# Shaping a helical minibinder against a DUF3237 protein

The binder covers a largely nonpolar surface on a DUF3237 domain-containing protein from Pseudomonadota, made up of several strands, a neighboring helix and the loops around them. The binder has 76 residues in three helices.

Target sequence: MSIHEEQSLSGRLTIELRTPDGRIVCQRQHDNLITTAGKALVARIFSGEVTGKPELRIAVGSSASDARPEDTLLGEPRDEVVATTKQVTVVSEDGQQRALATVMATFPPIGDGRQELHEAGIVIRFPNLDPVLYNRVTFGSITRTGNLDMTLSWEVLF

Starting binder: SEYEEADDGVRRWIRSLRRAMRRIRREAKSRKDLKRLARRAMRRSWKELKKIIPKFSGEGIDQVILTMLIFASVLQ

Predicted complex (target, then binder):
Amino acid sequence: MSIHEEQSLSGRLTIELRTPDGRIVCQRQHDNLITTAGKALVARIFSGEVTGKPELRIAVGSSASDARPEDTLLGEPRDEVVATTKQVTVVSEDGQQRALATVMATFPPIGDGRQELHEAGIVIRFPNLDPVLYNRVTFGSITRTGNLDMTLSWEVLF
Amino acid sequence: SEYEEADDGVRRWIRSLRRAMRRIRREAKSRKDLKRLARRAMRRSWKELKKIIPKFSGEGIDQVILTMLIFASVLQ
């Protein structure tokens, strides 16, 4: 582990659709793009310019337009939920201990509805500030229908 | 402080990293130099974070997550 250790950071979004009895019917993983607005926000948090307790949300949408650093919103937002699972653990990978940060949200079933999803991202909210799209990922169509539970999990290995 | 809900180990870690970054901002001669010094400081603080996580009570998880987002943003 030398100069290459700096290549160990990655951000990955996992999308999982599951039947009511728990069977996984769709699972996709995608690397994300951190937006310029996201980088600016975290710099302001680190400098002390932005304070307060953050709320992390995961948003999904239907735009297949490529993720770009200047993105400030999803292209076609469809749903957004509070990330209720947040944890940091130590995992072993290739004989090396790494820290895994996980932010996860479950989206409730939409009944008779249908959503064709192509994008997702983490939205960061601080009191009295507009929400900030921290990252965005795009992917091939994922059809969210009926009784399926949808879970999005964002993971960063350090 | 702004991290009053965080675990003691986490608070010390964040404070130490902030102190290092303030020094780096004073000493860096260019944007490239700033990134180089920041990456080195983050690697050092990374080793400390790995020591804290096994004992982590869960208190201050939002602050840890935000700090890890900062690391990801600097390296991307």

All structures and outcomes here are computed predictions, and none has been checked by experiment.

## The third helix and the target's strands

The first variant pairs Asp62→Ser with Leu66→Arg in the binder's third helix, and is predicted to impair binding. Originally, Asp62 forms a salt bridge with target Lys86, and Leu66 nestles against target Ile45, Pro54 and Phe126. The variant cannot be placed reliably on the target. Burying a charge is a plausible cause, though the salt bridge goes too. The starting design stays.

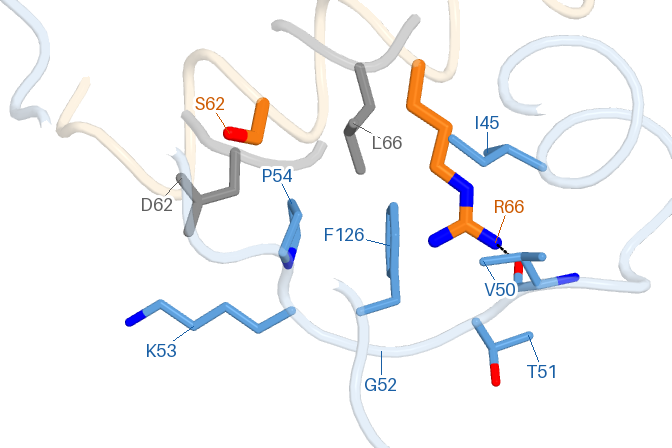
Leu66→Arg and Asp62→Ser near target Ile45, Pro54 and Phe126, with old side chains gray, new ones orange and target residues blue. These views use one predicted model apiece and draw its polar contacts as dashes; the text follows the consensus of the predictions, so the two can differ.

Relative to the starting design, Trp46→Leu in the second helix is expected to bind far better. Tryptophan lies on target Ala99 and Phe158, whereas leucine fits along target Gln97, Arg98 and Ala99. Binder Arg43 gains a hydrogen bond to the backbone of target Phe158, and binder Phe56 and Ile65 reach target Val88 and Lys86, respectively. The smaller side chain may let the helices settle closer. This swap is carried forward.

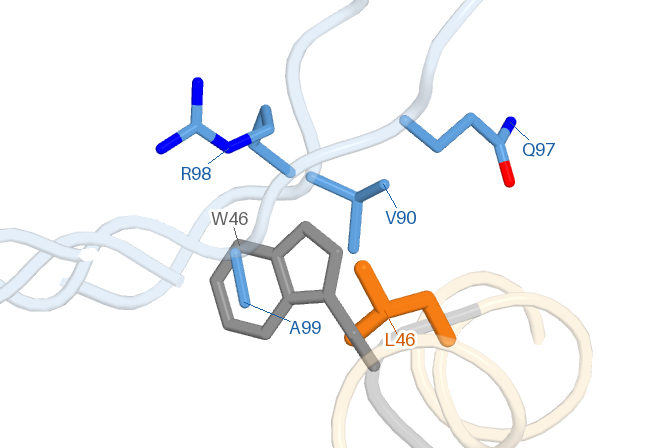
Trp46→Leu beside target Val90, Gln97, Arg98 and Ala99, with the old binder laid onto the new pose.

Were the binder to take on Gly58→Glu, the predicted result would be no real change in binding. Neither residue holds a lasting contact with the target from this third-helix position, which may explain the indifference. Glycine stays.

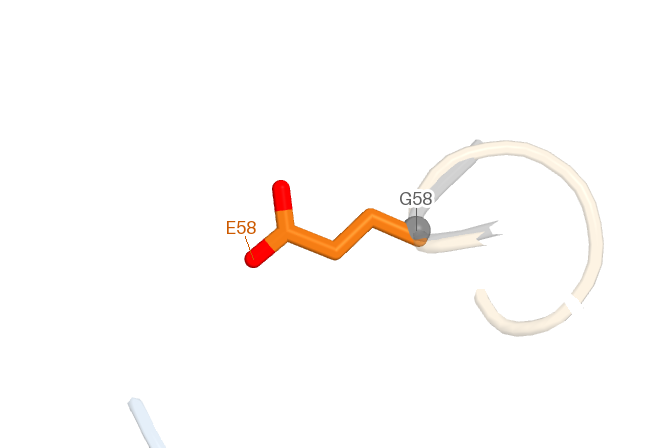
Gly58→Glu, with no target residue near enough to draw.

Asp62→Gln probably makes no difference to modelled binding. Glutamine gives up the salt bridge but still touches target Lys86, and it hydrogen-bonds to the backbone of target Pro54. Binder Glu59 also pairs with target Lys53, so the new polar contacts may offset the lost one. Aspartate is retained.

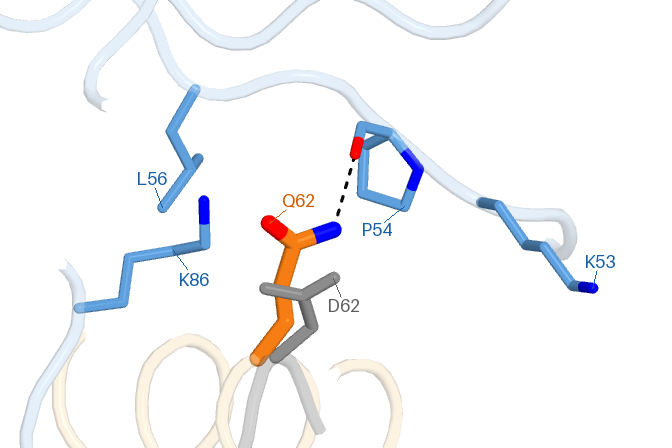
Asp62→Gln among target Lys53, Pro54, Leu56 and Lys86.

## Around the target's terminal phenylalanine

Compared with the best design so far, Phe71→Leu in the third helix is predicted to bind far worse. Both side chains touch target Phe158, but binder Arg43 loses its hydrogen bond there, and binder Arg39 and Asp62 slip off target Glu6 and Pro54. The ring may help position its neighbors in this design, and it stays.

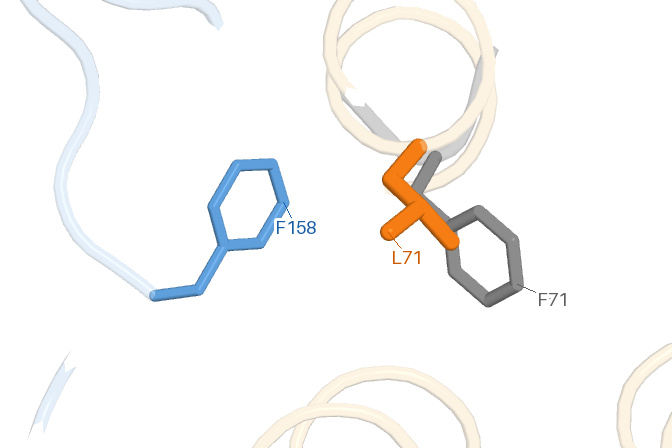
Phe71→Leu next to target Phe158.

Adopting Leu46→Tyr together with Gln63→Val would bring a large loss of computed binding. Leu46 lines the target strand from Gln97 to Ala99, while Gln63 only grazes target Gly52. With both replaced, no dependable bound arrangement emerges. Tyrosine's size and hydroxyl may suit that strand poorly, but its effect cannot be separated from valine's. Neither is kept.

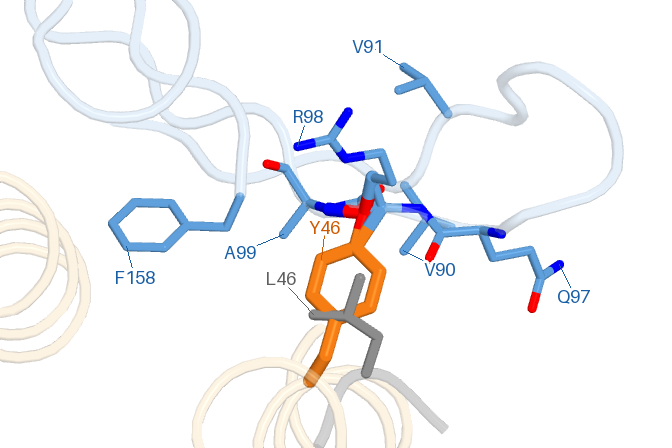
Leu46→Tyr near target Val90, Gln97, Arg98, Ala99 and Phe158.

Leu69→Met with Ala72→Met, both in the third helix, is expected to impair binding. Met69 preserves leucine's contacts with target Tyr134 and Trp154 and adds Ile124. Met72 extends beyond target Ser10 to Leu9, Ile34, Val156 and Phe158. Yet binder Arg39 and Phe56 lose their contacts, suggesting that added bulk in one place can unseat another. The pair is dropped.

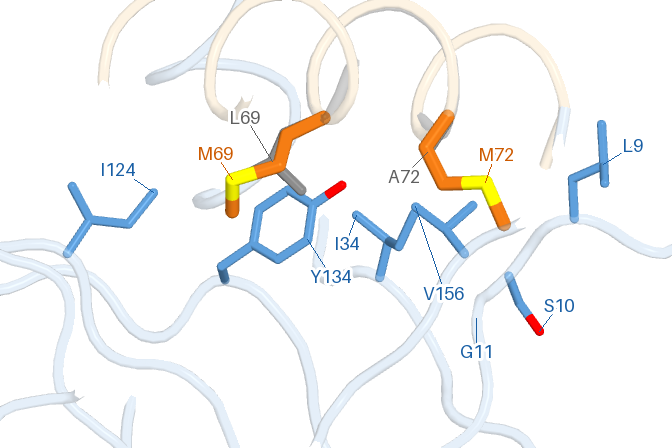
Ala72→Met and Leu69→Met among target Leu9, Ser10, Ile34, Ile124, Tyr134 and Val156.

Against the best design so far, Met42→Tyr in the second helix is modelled to bind far worse. Either residue rests on target Phe158, but with tyrosine the hydrogen bond from binder Arg43 disappears, even as the third helix gains contacts. A rigid ring may fit less easily here than flexible methionine, which stays.

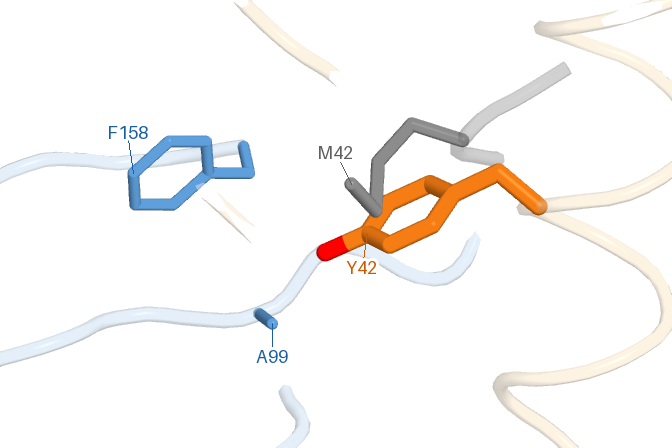
Met42→Tyr beside target Ala99 and Phe158.

## The target's helix and the opposite rim

With Arg18→Tyr in the first helix and Lys50→Arg in the second, the predicted result would be a loss of binding. Tyr18 still leans on target Phe46 but lacks arginine's hydrogen bond to that residue's backbone. Arg50 touches target Val90 as lysine does. The missing bond is a reasonable suspect, although neither swap is tested alone. Both are discarded.

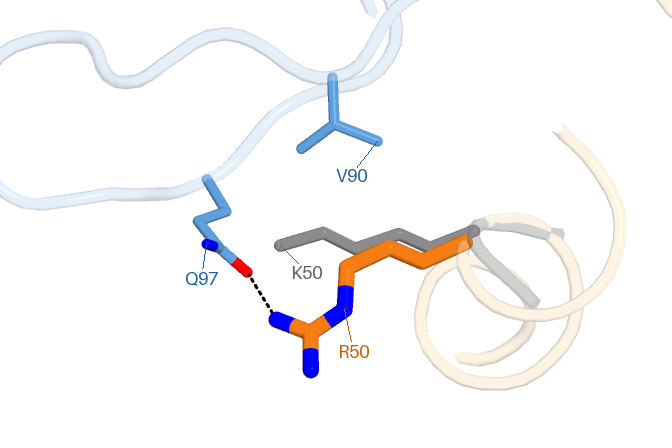
Lys50→Arg near target Val90 and Gln97.

Lys50→Gly combined with Ile70→Tyr is predicted to improve binding. Glycine nearly lets go of target Val90. In the third helix, tyrosine keeps isoleucine's contacts with target Val42 and Phe46 and adds Ala43, while binder Leu17 and Thr67 also meet target Phe46. Broader coverage of the target's helix may outweigh the loss of binder Arg43's hydrogen bond. The credit belongs to the pair, and both are carried forward.

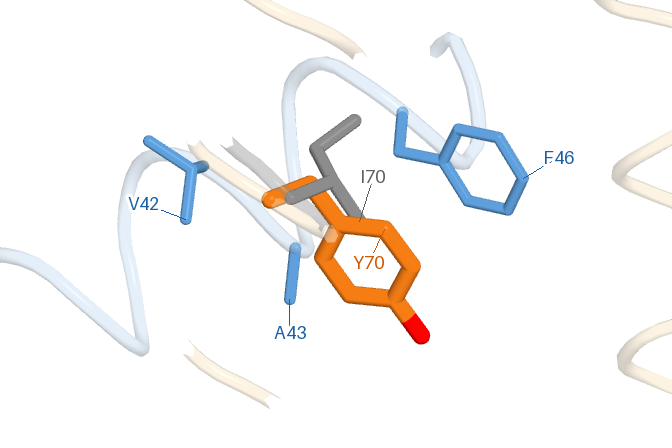
Ile70→Tyr against target Val42, Ala43 and Phe46.

## The center of the interface and its outskirts

Relative to the best design so far, Leu66→Lys with Leu75→Gln is expected to bind far worse. Leu66 sits among target Ile45, Pro54, Ile124 and Phe126, and Leu75, near the binder's end, touches target Phe158. The variant finds no convincing placement, plausibly because polar groups must shed water to enter these oily sites. Both leucines stay.

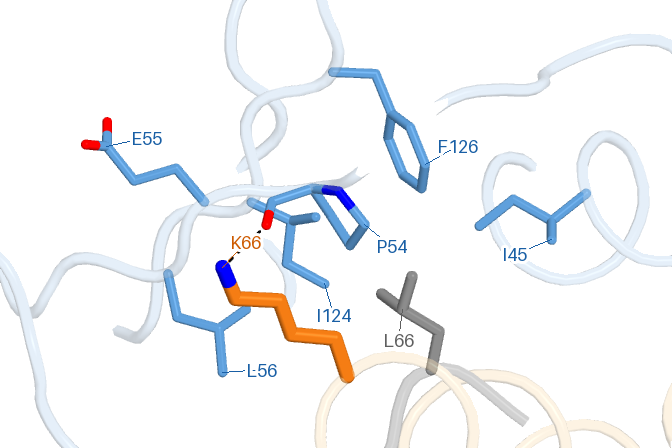
Leu66→Lys among target Ile45, Pro54, Leu56, Ile124 and Phe126.

Were the binder to take on Tyr3→Ala and Phe56→Ala, the result would be an improvement in predicted binding. Position 3 lies in the first helix and position 56 in a loop, and neither touches the target consistently just before or after the swaps. Binder Arg39 and Leu75 gain contact with target Leu9, while binder Ile53 and Ile61 lose some strand contacts. These shifts do not clearly explain the gain. Both alanines are carried forward.

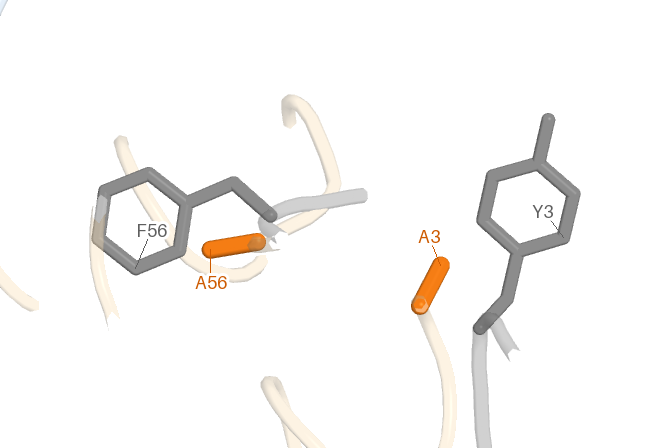
Phe56→Ala and Tyr3→Ala, with no target residue close enough to show.

Leu17→Ala with Leu69→Ser is computed to impair binding severely. In the first helix, Ala17 no longer reaches target Phe46. Ser69 only brushes target Tyr134, Trp154 and Phe158, losing leucine's packing and backbone hydrogen bond to Tyr134. The whole binder shifts, probably because two nonpolar supports shrink at once. Neither swap is kept.

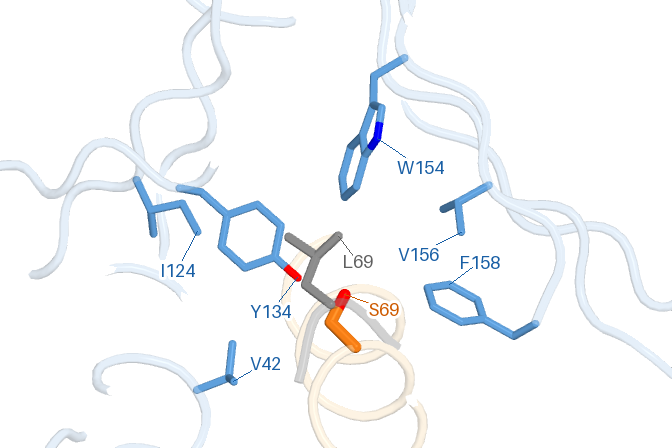
Leu69→Ser near target Ile124, Tyr134, Trp154, Val156 and Phe158.

Next to the best design so far, Ile61→Val with Gln63→Glu is predicted to bind about the same. Both original third-helix residues merely skim the target. Val61 meets target Gln87, and Glu63 makes no persistent contact, so little seems to be at stake. The pair is left out.

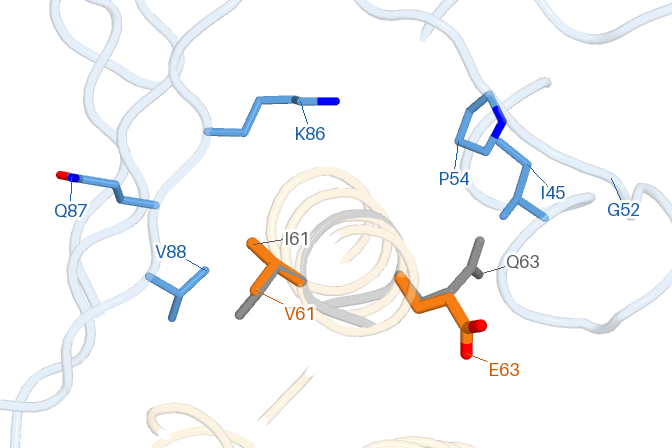
Ile61→Val and Gln63→Glu near target Gly52, Pro54, Lys86, Gln87 and Val88.

Introducing Leu69→Phe would leave expected binding essentially unchanged. Phenylalanine preserves the packing and backbone hydrogen bond with target Tyr134 and adds target Ile122 and Val156, while the binder loses contacts with target Leu9. The site appears to accept a larger nonpolar group without rewarding it. Leucine stays.

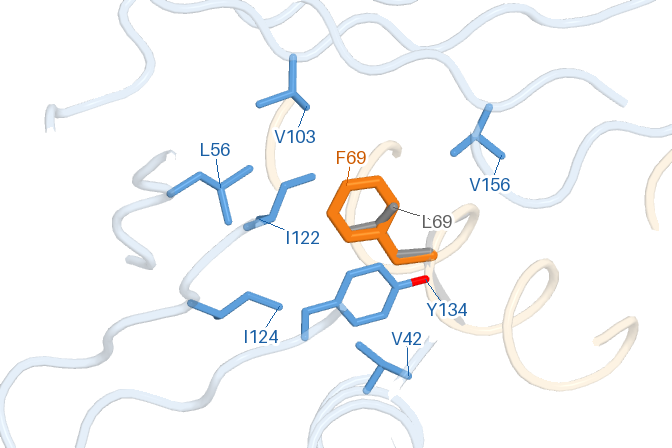
Leu69→Phe among target Ile122, Ile124, Tyr134 and Val156.

## The second helix along the strands

Leu46→Phe with Gly58→Glu probably makes no difference to computed binding. Binder Phe46 keeps leucine's strand contacts and adds target Phe158, and Glu58 here forms a salt bridge with target Lys86. A ring thus seems tolerable at binder position 46, and exposed charge pairs often contribute little. Neither swap is adopted.

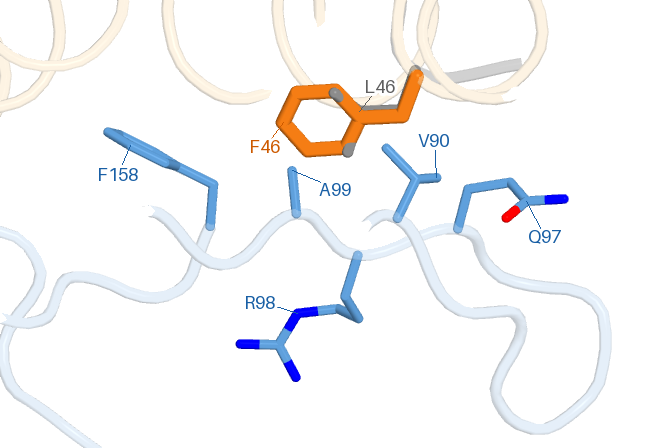
Leu46→Phe beside target Gln97, Arg98, Ala99 and Phe158.

Relative to the best design so far, Arg39→Lys with Leu49→Phe is modelled to bind about equally. Lysine touches target Leu9 just as arginine does. Phe49 stays on target Val90, adds Ala99 and makes a backbone hydrogen bond to Gln97, but binder Met68 leaves target Val88. Gains and losses may cancel, and the design stays as it is.

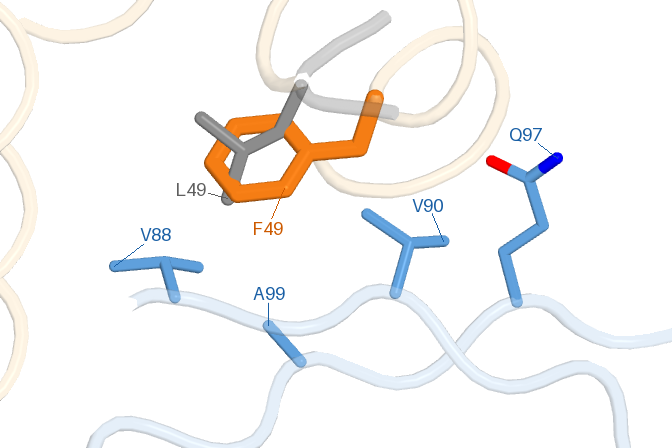
Leu49→Phe near target Val88, Val90, Gln97 and Ala99.

## The contact face of the third helix

Were the binder to accept Gln63→Tyr and Leu66→Lys, the predicted result would be a large loss of binding. Gln63 lightly touches the edge of the nonpolar patch that Leu66 occupies, and the variant has no trustworthy bound structure. Every variant with a positive charge at binder position 66 fares this way, which implicates that charge, although each carries a second swap. Both swaps are rejected.

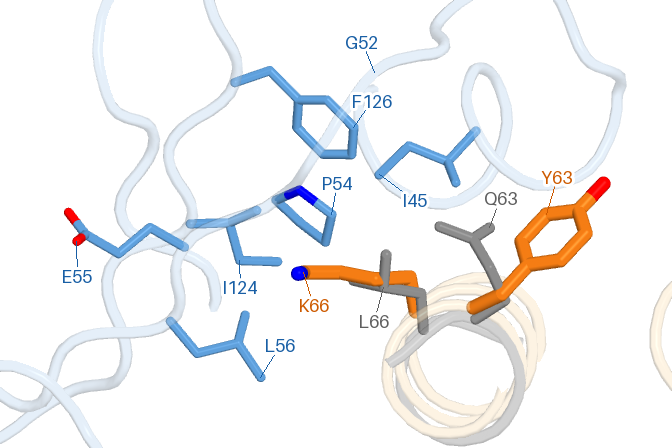
Leu66→Lys and Gln63→Tyr near target Ile45, Pro54, Ile124 and Phe126, with the variant laid onto the earlier design's pose.

Phe71→Ile is expected to make little difference to binding. Isoleucine keeps the contact with target Phe158 and gives up the one with target Phe46. Since leucine fares so poorly here in an earlier design, the contrast may reflect isoleucine's different branching or the swaps adopted since, including neighboring Tyr70. The contacts do not settle which. Phenylalanine stays.

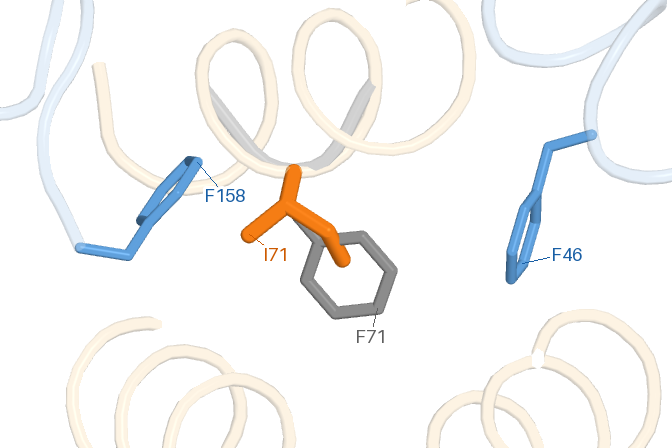
Phe71→Ile with target Phe46 and Phe158.

## The whole interface

The best design overall carries Tyr3→Ala, Trp46→Leu, Lys50→Gly, Phe56→Ala and Ile70→Tyr, and is predicted to bind far better than the starting design.

Final binder: SEAEEADDGVRRWIRSLRRAMRRIRREAKSRKDLKRLARRAMRRSLKELGKIIPKASGEGIDQVILTMLYFASVLQ

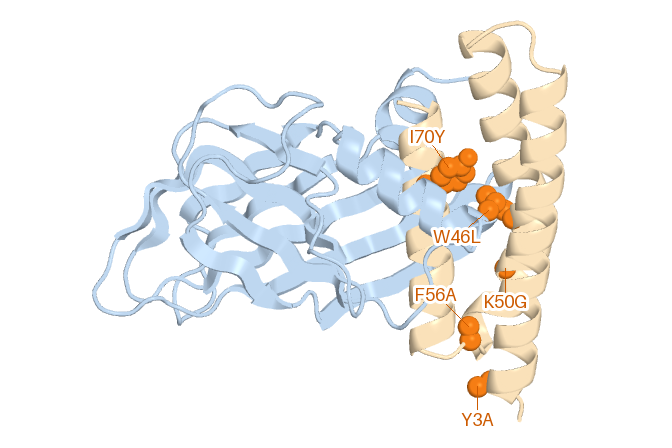
The final complex, with the target pale blue, the binder pale orange and side chains that differ from the start as orange spheres.

The predictions favor a nonpolar face on the binder's third helix. Leu66 fills the patch around target Ile45 and Phe126, Ile65 and Met68 cover the strands, and leucine or phenylalanine at position 69 meets target Tyr134. Tyrosine at position 70, favored together with Gly50, joins binder Leu17 and Arg18 around target Phe46, where the arginine also bonds to the backbone.

On the second helix, the predictions prefer leucine to tryptophan at position 46, with phenylalanine tolerated, and methionine to tyrosine at position 42. Elsewhere on the binder, position 62 accepts aspartate or glutamine, position 71 accepts phenylalanine or, in the final design, isoleucine, and alanines at positions 3 and 56 are favored as a pair.

The modelled results argue against charge at position 66, leucine at 71, shrinking 17 and 69 together, and pairing Tyr46 with Val63 or Met69 with Met72. Extra contacts alone do not reliably improve predicted binding: the favored side chains are those that appear to fit their own patch while leaving the rest of the binder well seated.